# A minibinder against a RusA family endodeoxyribonuclease

The target was a RusA family crossover junction endodeoxyribonuclease from Actinomycetes.

Target sequence: MTSLWVPGHPAPQGSKRHIGGGRMIESSKALKPWRSLVALRARAAGFNLAPGPVAVSTEFVLRRPASAPKTSHVHAIRRPDVDKLVRAILDALTGIAYVDDSQVTHLYAGKRLAVSGEPSGALITVRSLA

Starting binder sequence: DEKLYILKFREASGNLVIPVFASKEQAKAYLRYLVKSGKPLRAFKFIDSDGRIFYARNAREMLEKISQ

Modelled complex:
């Protein structure tokens, strides 16, 4: 089993905010740079298009807020939402690990806070099920 | 375009992990974390942006090799 580690600050996809006058935009301005970073790293790690069904697993390691306890039992219960973090990864991998994200039949995800000295990022695994 | 530095290592389970970095300094910082973590990682390989390849038995040895 092969896992890609992408260092950086995972950005959510699909969060909207009001900007006045009933208008809404994508909340995270970091989304497109993050998706491009993931795509570039996946190509460099040798990800290739799977012909059939795949399982995708993601672990998001988020930066610790300054107020968080230093112990390892602090869960990441603030935004960004894990499903929105996953959406960014699935879209970033389209055309790299699979042609269409409908090929993703199994999806696993978690988010946690980085421990002391741990770099933030995403651990991404794509496994062919055929 | 963007220069890439590729690290590979195996976890105790046998899983291959591939961190990909934008700089050698980012890779060194990650290796310092791995050394400090005490995780039983093995079979390290590093590919710098020029395609130069380094092998090591553990994170500490790899960090030493790429810091020279």
């Amino acid at each position: 089993m092969t896992s890609l580690w992408v260092p950086g600050h995972p950005a959510p996809q699909g969060s909207k905010r009001h900007i006045g006058g009933g208008r809404m935009i994508e909340s995270s301005k970091a989304l497109k740079p993050w998706r491009s970073l993931v795509a570039l790293r996946a190509r460099a790690a040798g990800f290739n298009l799977a012909p059939g069904p795949v399982a995708v697993s993601t672990e998001f390691v988020l930066r610790r807020p300054a107020s968080a306890p230093k112990t390892s039992h602090v869960h990441a219960i603030r935004r960004p939402d894990v499903d929105k973090l996953v959406r960014a990864i699935l879209d970033a991998l389209t055309g790299i690990a699979y042609v269409d994200d409908s090929q993703v039949t199994h999806l696993y995800a978690g988010k946690r806070l980085a421990v002391s000295g741990e770099p933030s990022g995403a651990l991404i695994t794509v496994r062919s099920l055929a | 375009d963007e220069k890439l530095y590729i690290l590979k290592f195996r976890e105790a389970s046998g899983n291959l992990v591939i961190p990909v970095f934008a700089s050698k300094e980012q890779a060194k910082a990650y290796l310092r974390y791995l050394v400090k973590s005490g995780k039983p990682l093995r079979a390290f390989k590093f590919i710098d942006s020029d395609g130069r390849i380094f092998y090591a038995r553990n994170a500490r040895e790899m960090l030493e090799k790429i810091s020279q």

Every structure and binding effect described here was computed, and none was measured.

## The N-terminal loop and the pairing strand

Modeling suggested that, upon the L4F mutation, the binder lost affinity for the target. Binder L4, in the N-terminal loop, had rested against L40 on a target helix. The variant could not be placed reliably on the target, so its contacts were unknown, but a rigid aromatic ring may have fitted less well than leucine. The starting design remained the running best.

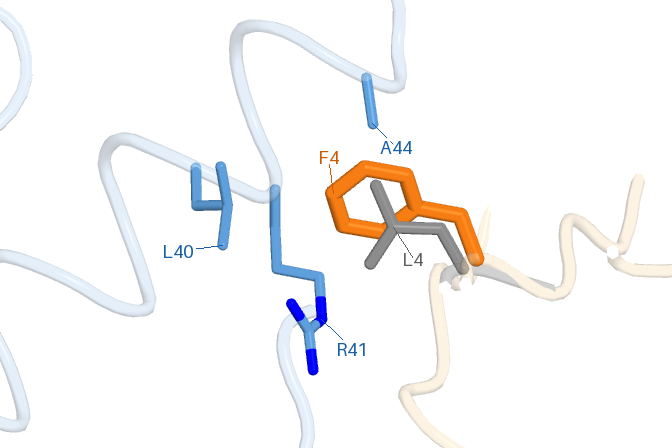
Binder L4F beside target L40, R41 and A44, with the old side chain in gray, the new one in orange and target residues in blue. Throughout, dashed lines are the polar contacts of just the one model drawn; the discussion ignores those that don't recur across predictions.

I18P was predicted to be highly detrimental to binding relative to the running best. Binder I18 lay in the second strand, which paired with a target strand. Its backbone hydrogen-bonded to target S3 and W5, and it also contacted T2 and A45. Proline lacks an amide hydrogen and distorts strands, which probably explained why no convincing complex emerged.

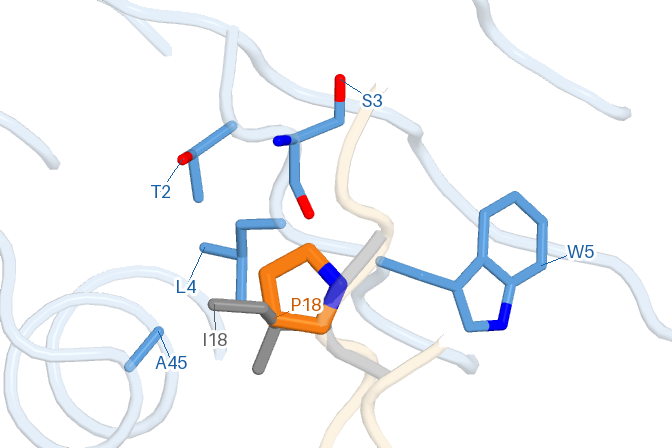
Binder I18P, overlaid on the earlier pose, with target T2, S3, L4, W5 and A45.

Once E2F was introduced, the modeled interaction weakened sharply. Binder E2, in the loop, had formed a salt bridge with target R41 while leaning on L40. Phenylalanine offered a nonpolar surface but no charge to pair with arginine, a plausible reason why the binding mode became uncertain.

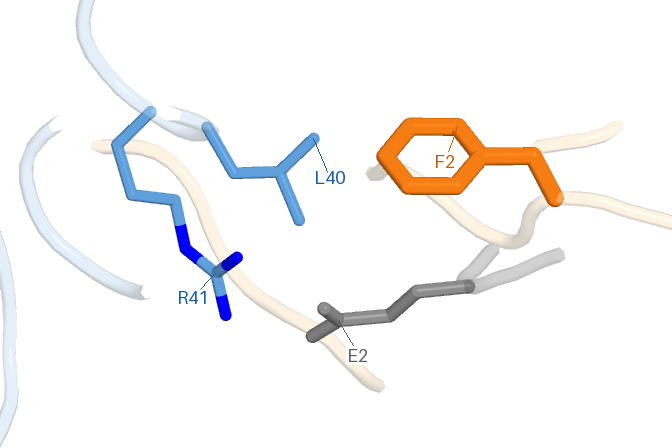
Binder E2F, overlaid on the earlier pose, with target L40 and R41.

For the P19Y variant, the predicted result was a large loss of binding relative to the running best. Binder P19, in the pairing strand, had sat against target W5. The variant had no well-defined placement, and the bulky tyrosine may have found too little room beside the tryptophan.

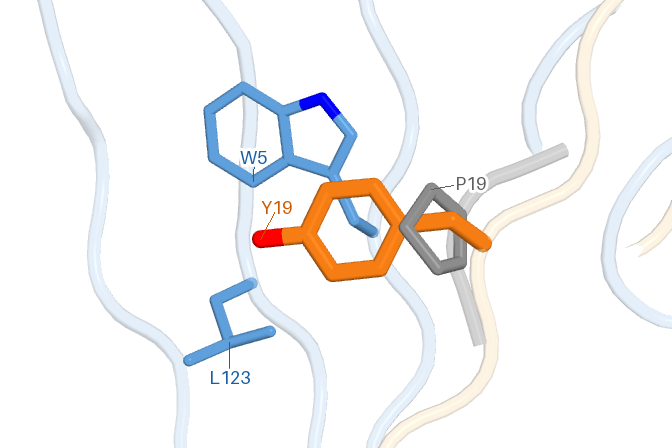
Binder P19Y with target W5 and L123.

## The first helix and the loop contacts

Modeling suggested that Y30K cost the binder much of its affinity. Binder Y30, on the first helix, had touched both target W5 and P119, linking the target's strand to a loop near its C-terminus. Aromatic rings lie well against tryptophan and proline. A flexible, charged lysine was presumably a poor substitute, and the position of the binder was left in doubt.

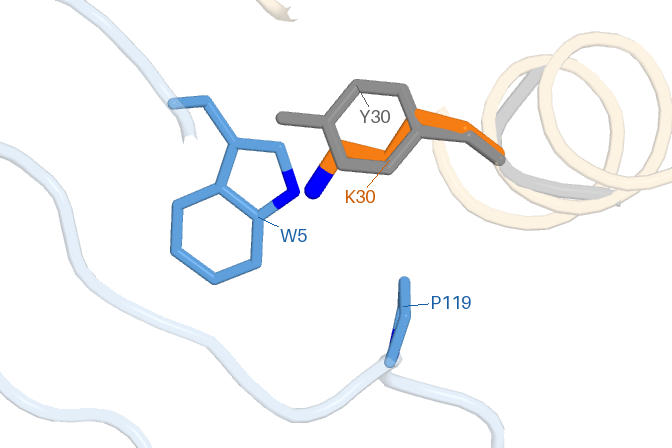
Binder Y30K, overlaid on the earlier pose, with target W5 and P119.

E2D was likely, relative to the running best, to be very damaging to binding. Aspartate kept the negative charge with which binder E2 had engaged target R41, yet no dependable complex was obtained. Together with the phenylalanine variant, this suggested that the site needed both charge and reach, with glutamate's extra methylene helping it to span L40 and meet R41.

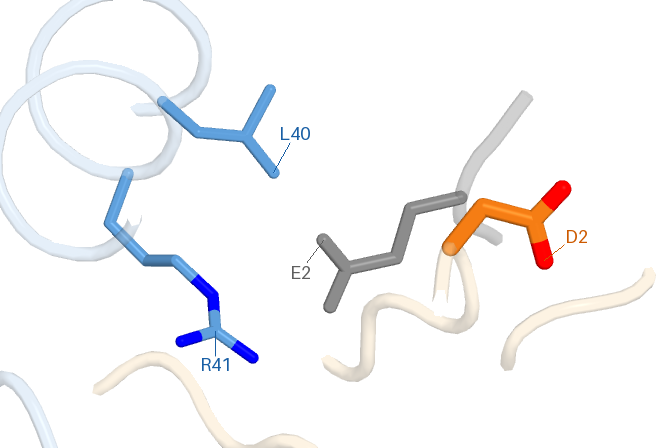
Binder E2D with target L40 and R41.

With Q26F in place, the computed interaction became far weaker. Binder Q26, on the first helix, had lain against target P7. Although phenylalanine often pairs well with proline, this variant did not settle into a clear binding mode. The site may have depended on the particular shape or polarity of glutamine.

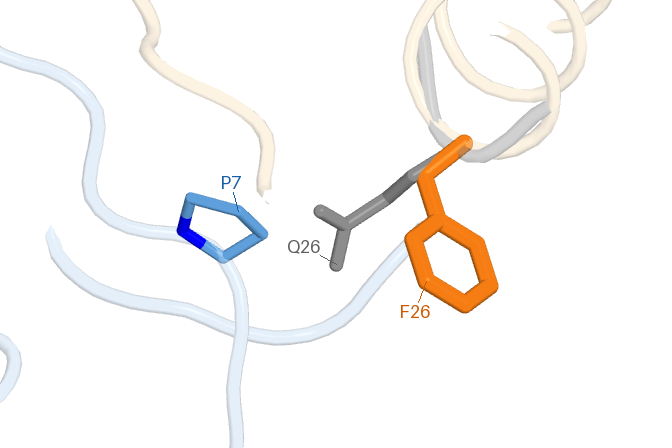
Binder Q26F, overlaid on the earlier pose, with target P7.

The Y33W variant showed a large gain in predicted binding over the running best. Binder Y33, farther along the helix, had covered G117, E118 and P119 of the target loop. Tryptophan kept these contacts and also reached V115. An aromatic face without tyrosine's polar hydroxyl may have been better suited to this stretch of backbone and nonpolar side chains. Y33W was carried forward in the new running best.

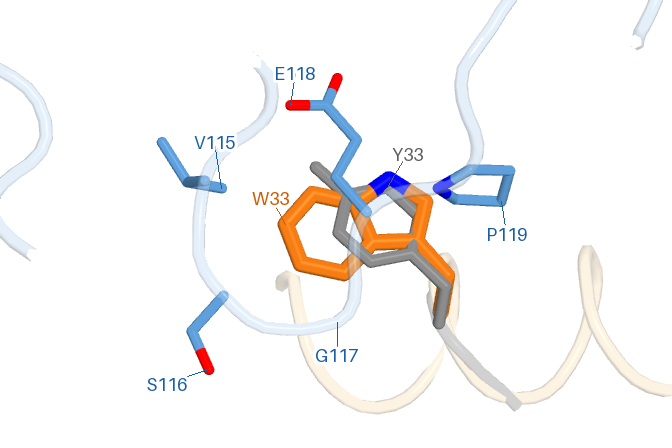
Binder Y33W with target V115, S116, G117, E118 and P119.

Modeling indicated that, upon Q26A, affinity fell steeply. Alanine removed most of the side chain that binder Q26 had presented to target P7, and the complex could no longer be modeled with confidence. Since a smaller and a bulkier nonpolar residue had both fared badly, glutamine seemed to supply something specific, though its contact with P7 did not reveal what.

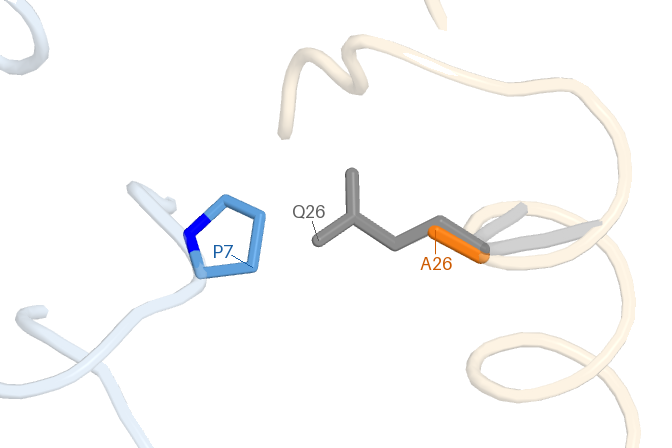
Binder Q26A, overlaid on the earlier pose, with target P7.

L4R was expected to be strongly detrimental to binding. In the running best, binder L4 touched target R41 as well as L40. Arginine would have brought a positive charge close to R41 and given up leucine's compact nonpolar surface. Either effect could have contributed to the lack of a trustworthy placement.

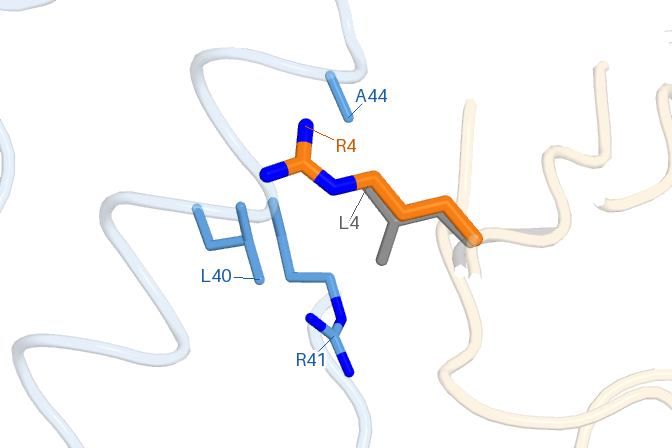
Binder L4R, overlaid on the earlier pose, with target L40, R41 and A44.

## The helix face and the strand's side chains

Once A29V was introduced, the predicted interaction strengthened. Binder A29, on the same face of the helix as Q26 and W33, had made no consistent contact with the target, and valine only grazed target P119. Its extra methyl groups may have filled a small gap, although so light a contact did not fully explain the gain. A29V joined Y33W in the running best.

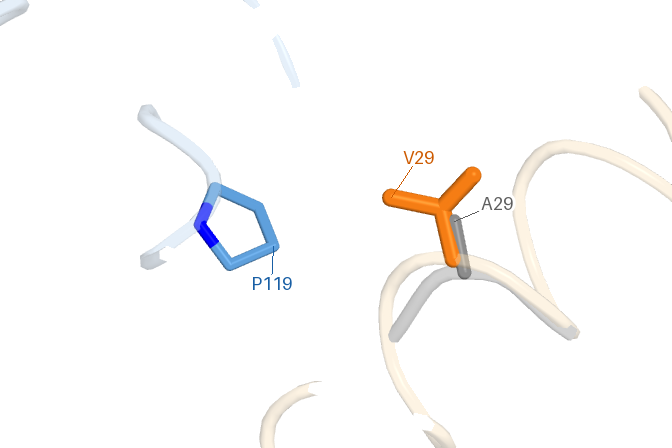
Binder A29V with target P119.

For V20Q, the computed outcome was a heavy loss relative to the running best. Binder V20, in the pairing strand, had made backbone hydrogen bonds to target W5 and R41 and nestled against target L4 and R41. The variant's docking was unresolved. Glutamine is longer, more polar and less inclined to form strands than valine, so it probably suited this junction of target strand and helix poorly.

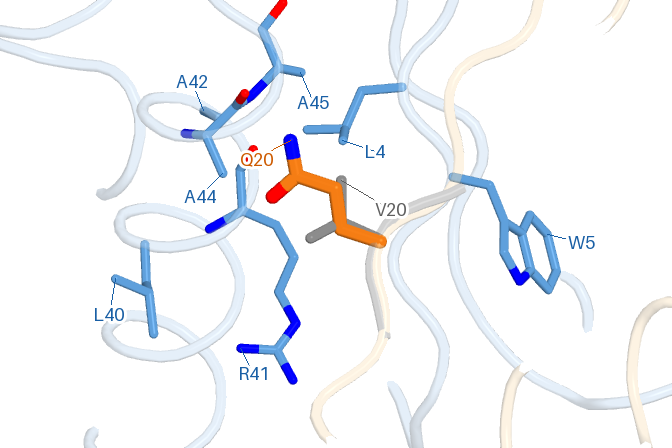
Binder V20Q, overlaid on the earlier pose, with target L4, W5, L40, R41, A42, A44 and A45.

Modeling suggested that, upon Y30E, the binder lost a great deal of affinity. The ring of binder Y30 was again removed from between target W5 and P119, and again no reliable complex formed. With lysine and glutamate both strongly disfavored, the sign of the charge seemed to matter less than the loss of a broad, uncharged ring.

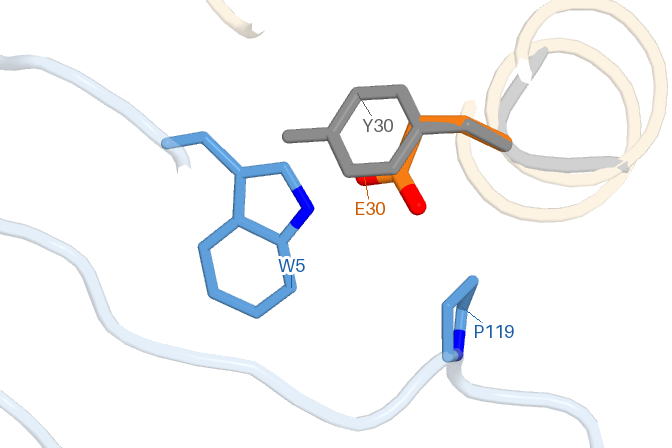
Binder Y30E, overlaid on the earlier pose, with target W5 and P119.

I18S was likely to be severely detrimental to binding. Unlike proline, serine could in principle preserve the backbone hydrogen bonds from binder position 18 to target S3 and W5, yet the binding mode was still indeterminate. The branched, nonpolar isoleucine side chain therefore appeared important in itself, perhaps for covering target T2 and A45 and for keeping the strand extended.

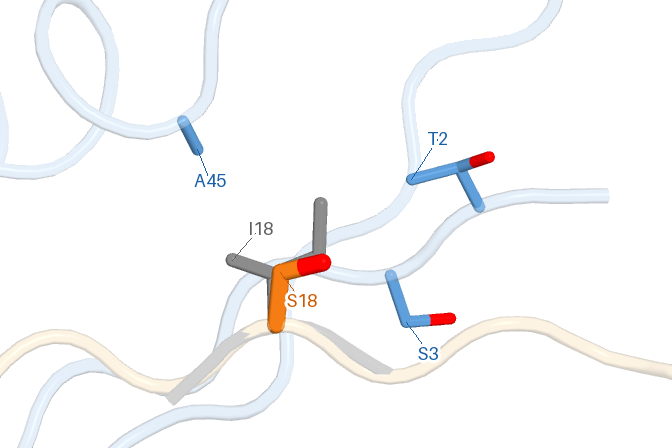
Binder I18S, overlaid on the earlier pose, with target T2, S3 and A45.

After L16F was introduced, the modeled interaction was much weaker. Binder L16 had paired through its backbone with target M1 and S3 and made contact with T2. Phenylalanine preserved the nonpolar character but gave no secure placement. Its wider, stiffer side chain may have disturbed this end of the strand pairing.

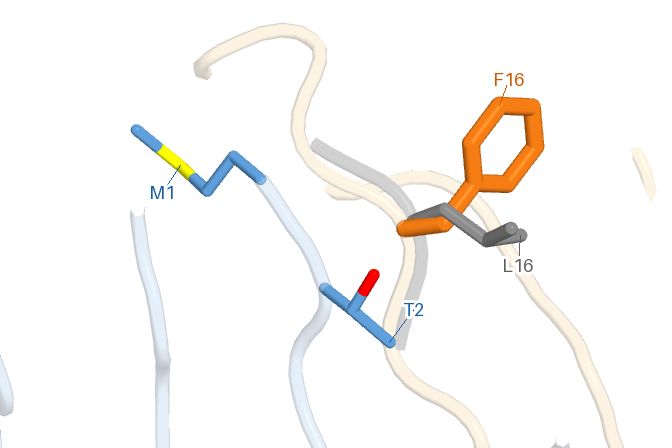
Binder L16F with target M1 and T2.

## Around target P119, W5 and L40

The W33F variant reached approximate parity with the running best in predicted binding. Phenylalanine touched the same target residues as binder W33, namely V115, G117, E118 and P119, and elsewhere binder L4 gained a contact with target R41. Neither tryptophan's size nor its ring nitrogen seemed essential, consistent with a preference for an aromatic ring lacking a hydroxyl. The running best kept W33.

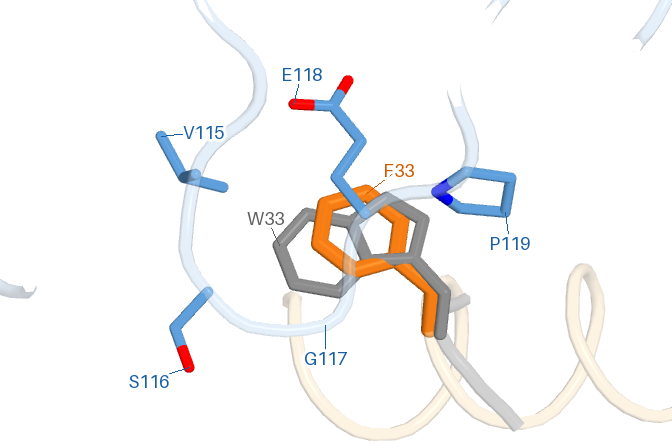
Binder W33F with target V115, S116, G117, E118 and P119.

Modeling suggested that, upon P19G, the binder gained affinity. Glycine merely brushed target W5, against which binder P19 had rested, but its neighbors made new contacts: binder F21 met W5, and binder V20 met target A44. Binder L4, meanwhile, lost its firm contact with target L40. Removing the proline ring may have let the strand settle more closely, a reading that also fitted the poor result with bulky tyrosine. P19G was carried forward.

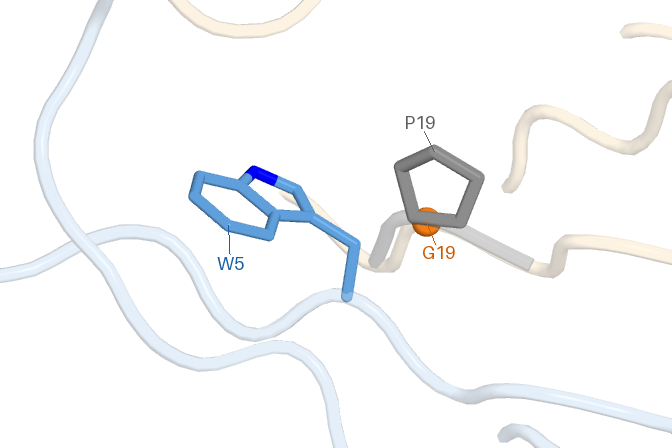
Binder P19G with target W5.

L4A was predicted to be detrimental to binding relative to the running best. Binder L4 by then only skimmed target L40, R41 and A44, and alanine made no lasting contact at all. These light contacts may still have counted, or leucine may have helped to position the loop. Along with the phenylalanine and arginine variants, the result pointed to a preference for a medium-sized aliphatic residue.

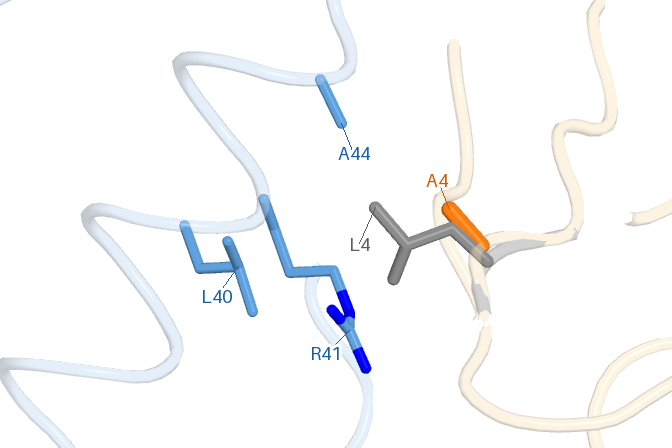
Binder L4A with target L40, R41 and A44.

## The assembled interface

The best design overall carried P19G, A29V and Y33W. It was predicted to bind far better than the starting design, and its interface was modeled with confidence.

Final binder sequence: DEKLYILKFREASGNLVIGVFASKEQAKVYLRWLVKSGKPLRAFKFIDSDGRIFYARNAREMLEKISQ

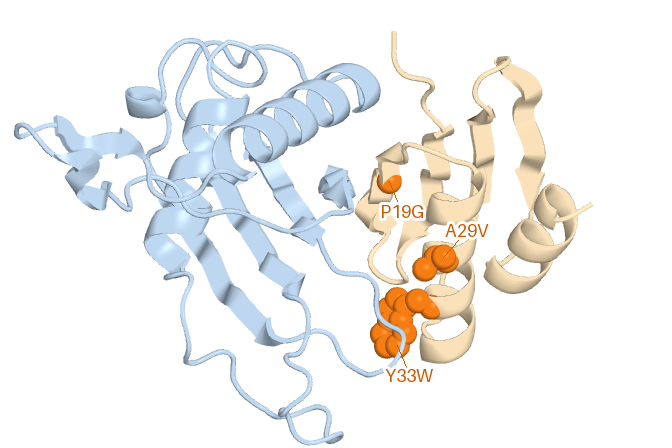
The whole final complex, with the target in pale blue, the binder in pale orange and the side chains that differ from the start as orange spheres.

In this complex, binder N15 also hydrogen-bonded to target S3 and the backbone of T2, and binder K36 to the backbone of target S116. Neither position was mutated, so their contributions were untested.

The predictions favored a binder that paired its strand with the target's N-terminal strand, from M1 to W5, through the backbones of binder L16, I18 and V20. These positions did best with their aliphatic side chains, and disfavored an aromatic ring at 16, proline or serine at 18, and glutamine at 20. At binder position 19, the models preferred glycine to proline and strongly disfavored tyrosine, leaving binder F21 to lie against target W5 and P7.

On the binder's helix, the predictions favored tyrosine over either charge at 30, against target W5 and P119, and tryptophan or phenylalanine at 33, against the loop from V115 to P119. Valine was preferred to alanine at 29, and glutamine to both alanine and phenylalanine at 26, beside target P7. In the binder's loop, they favored the full length of glutamate at 2 for the salt bridge with target R41, and leucine at 4 over smaller, aromatic or positively charged replacements.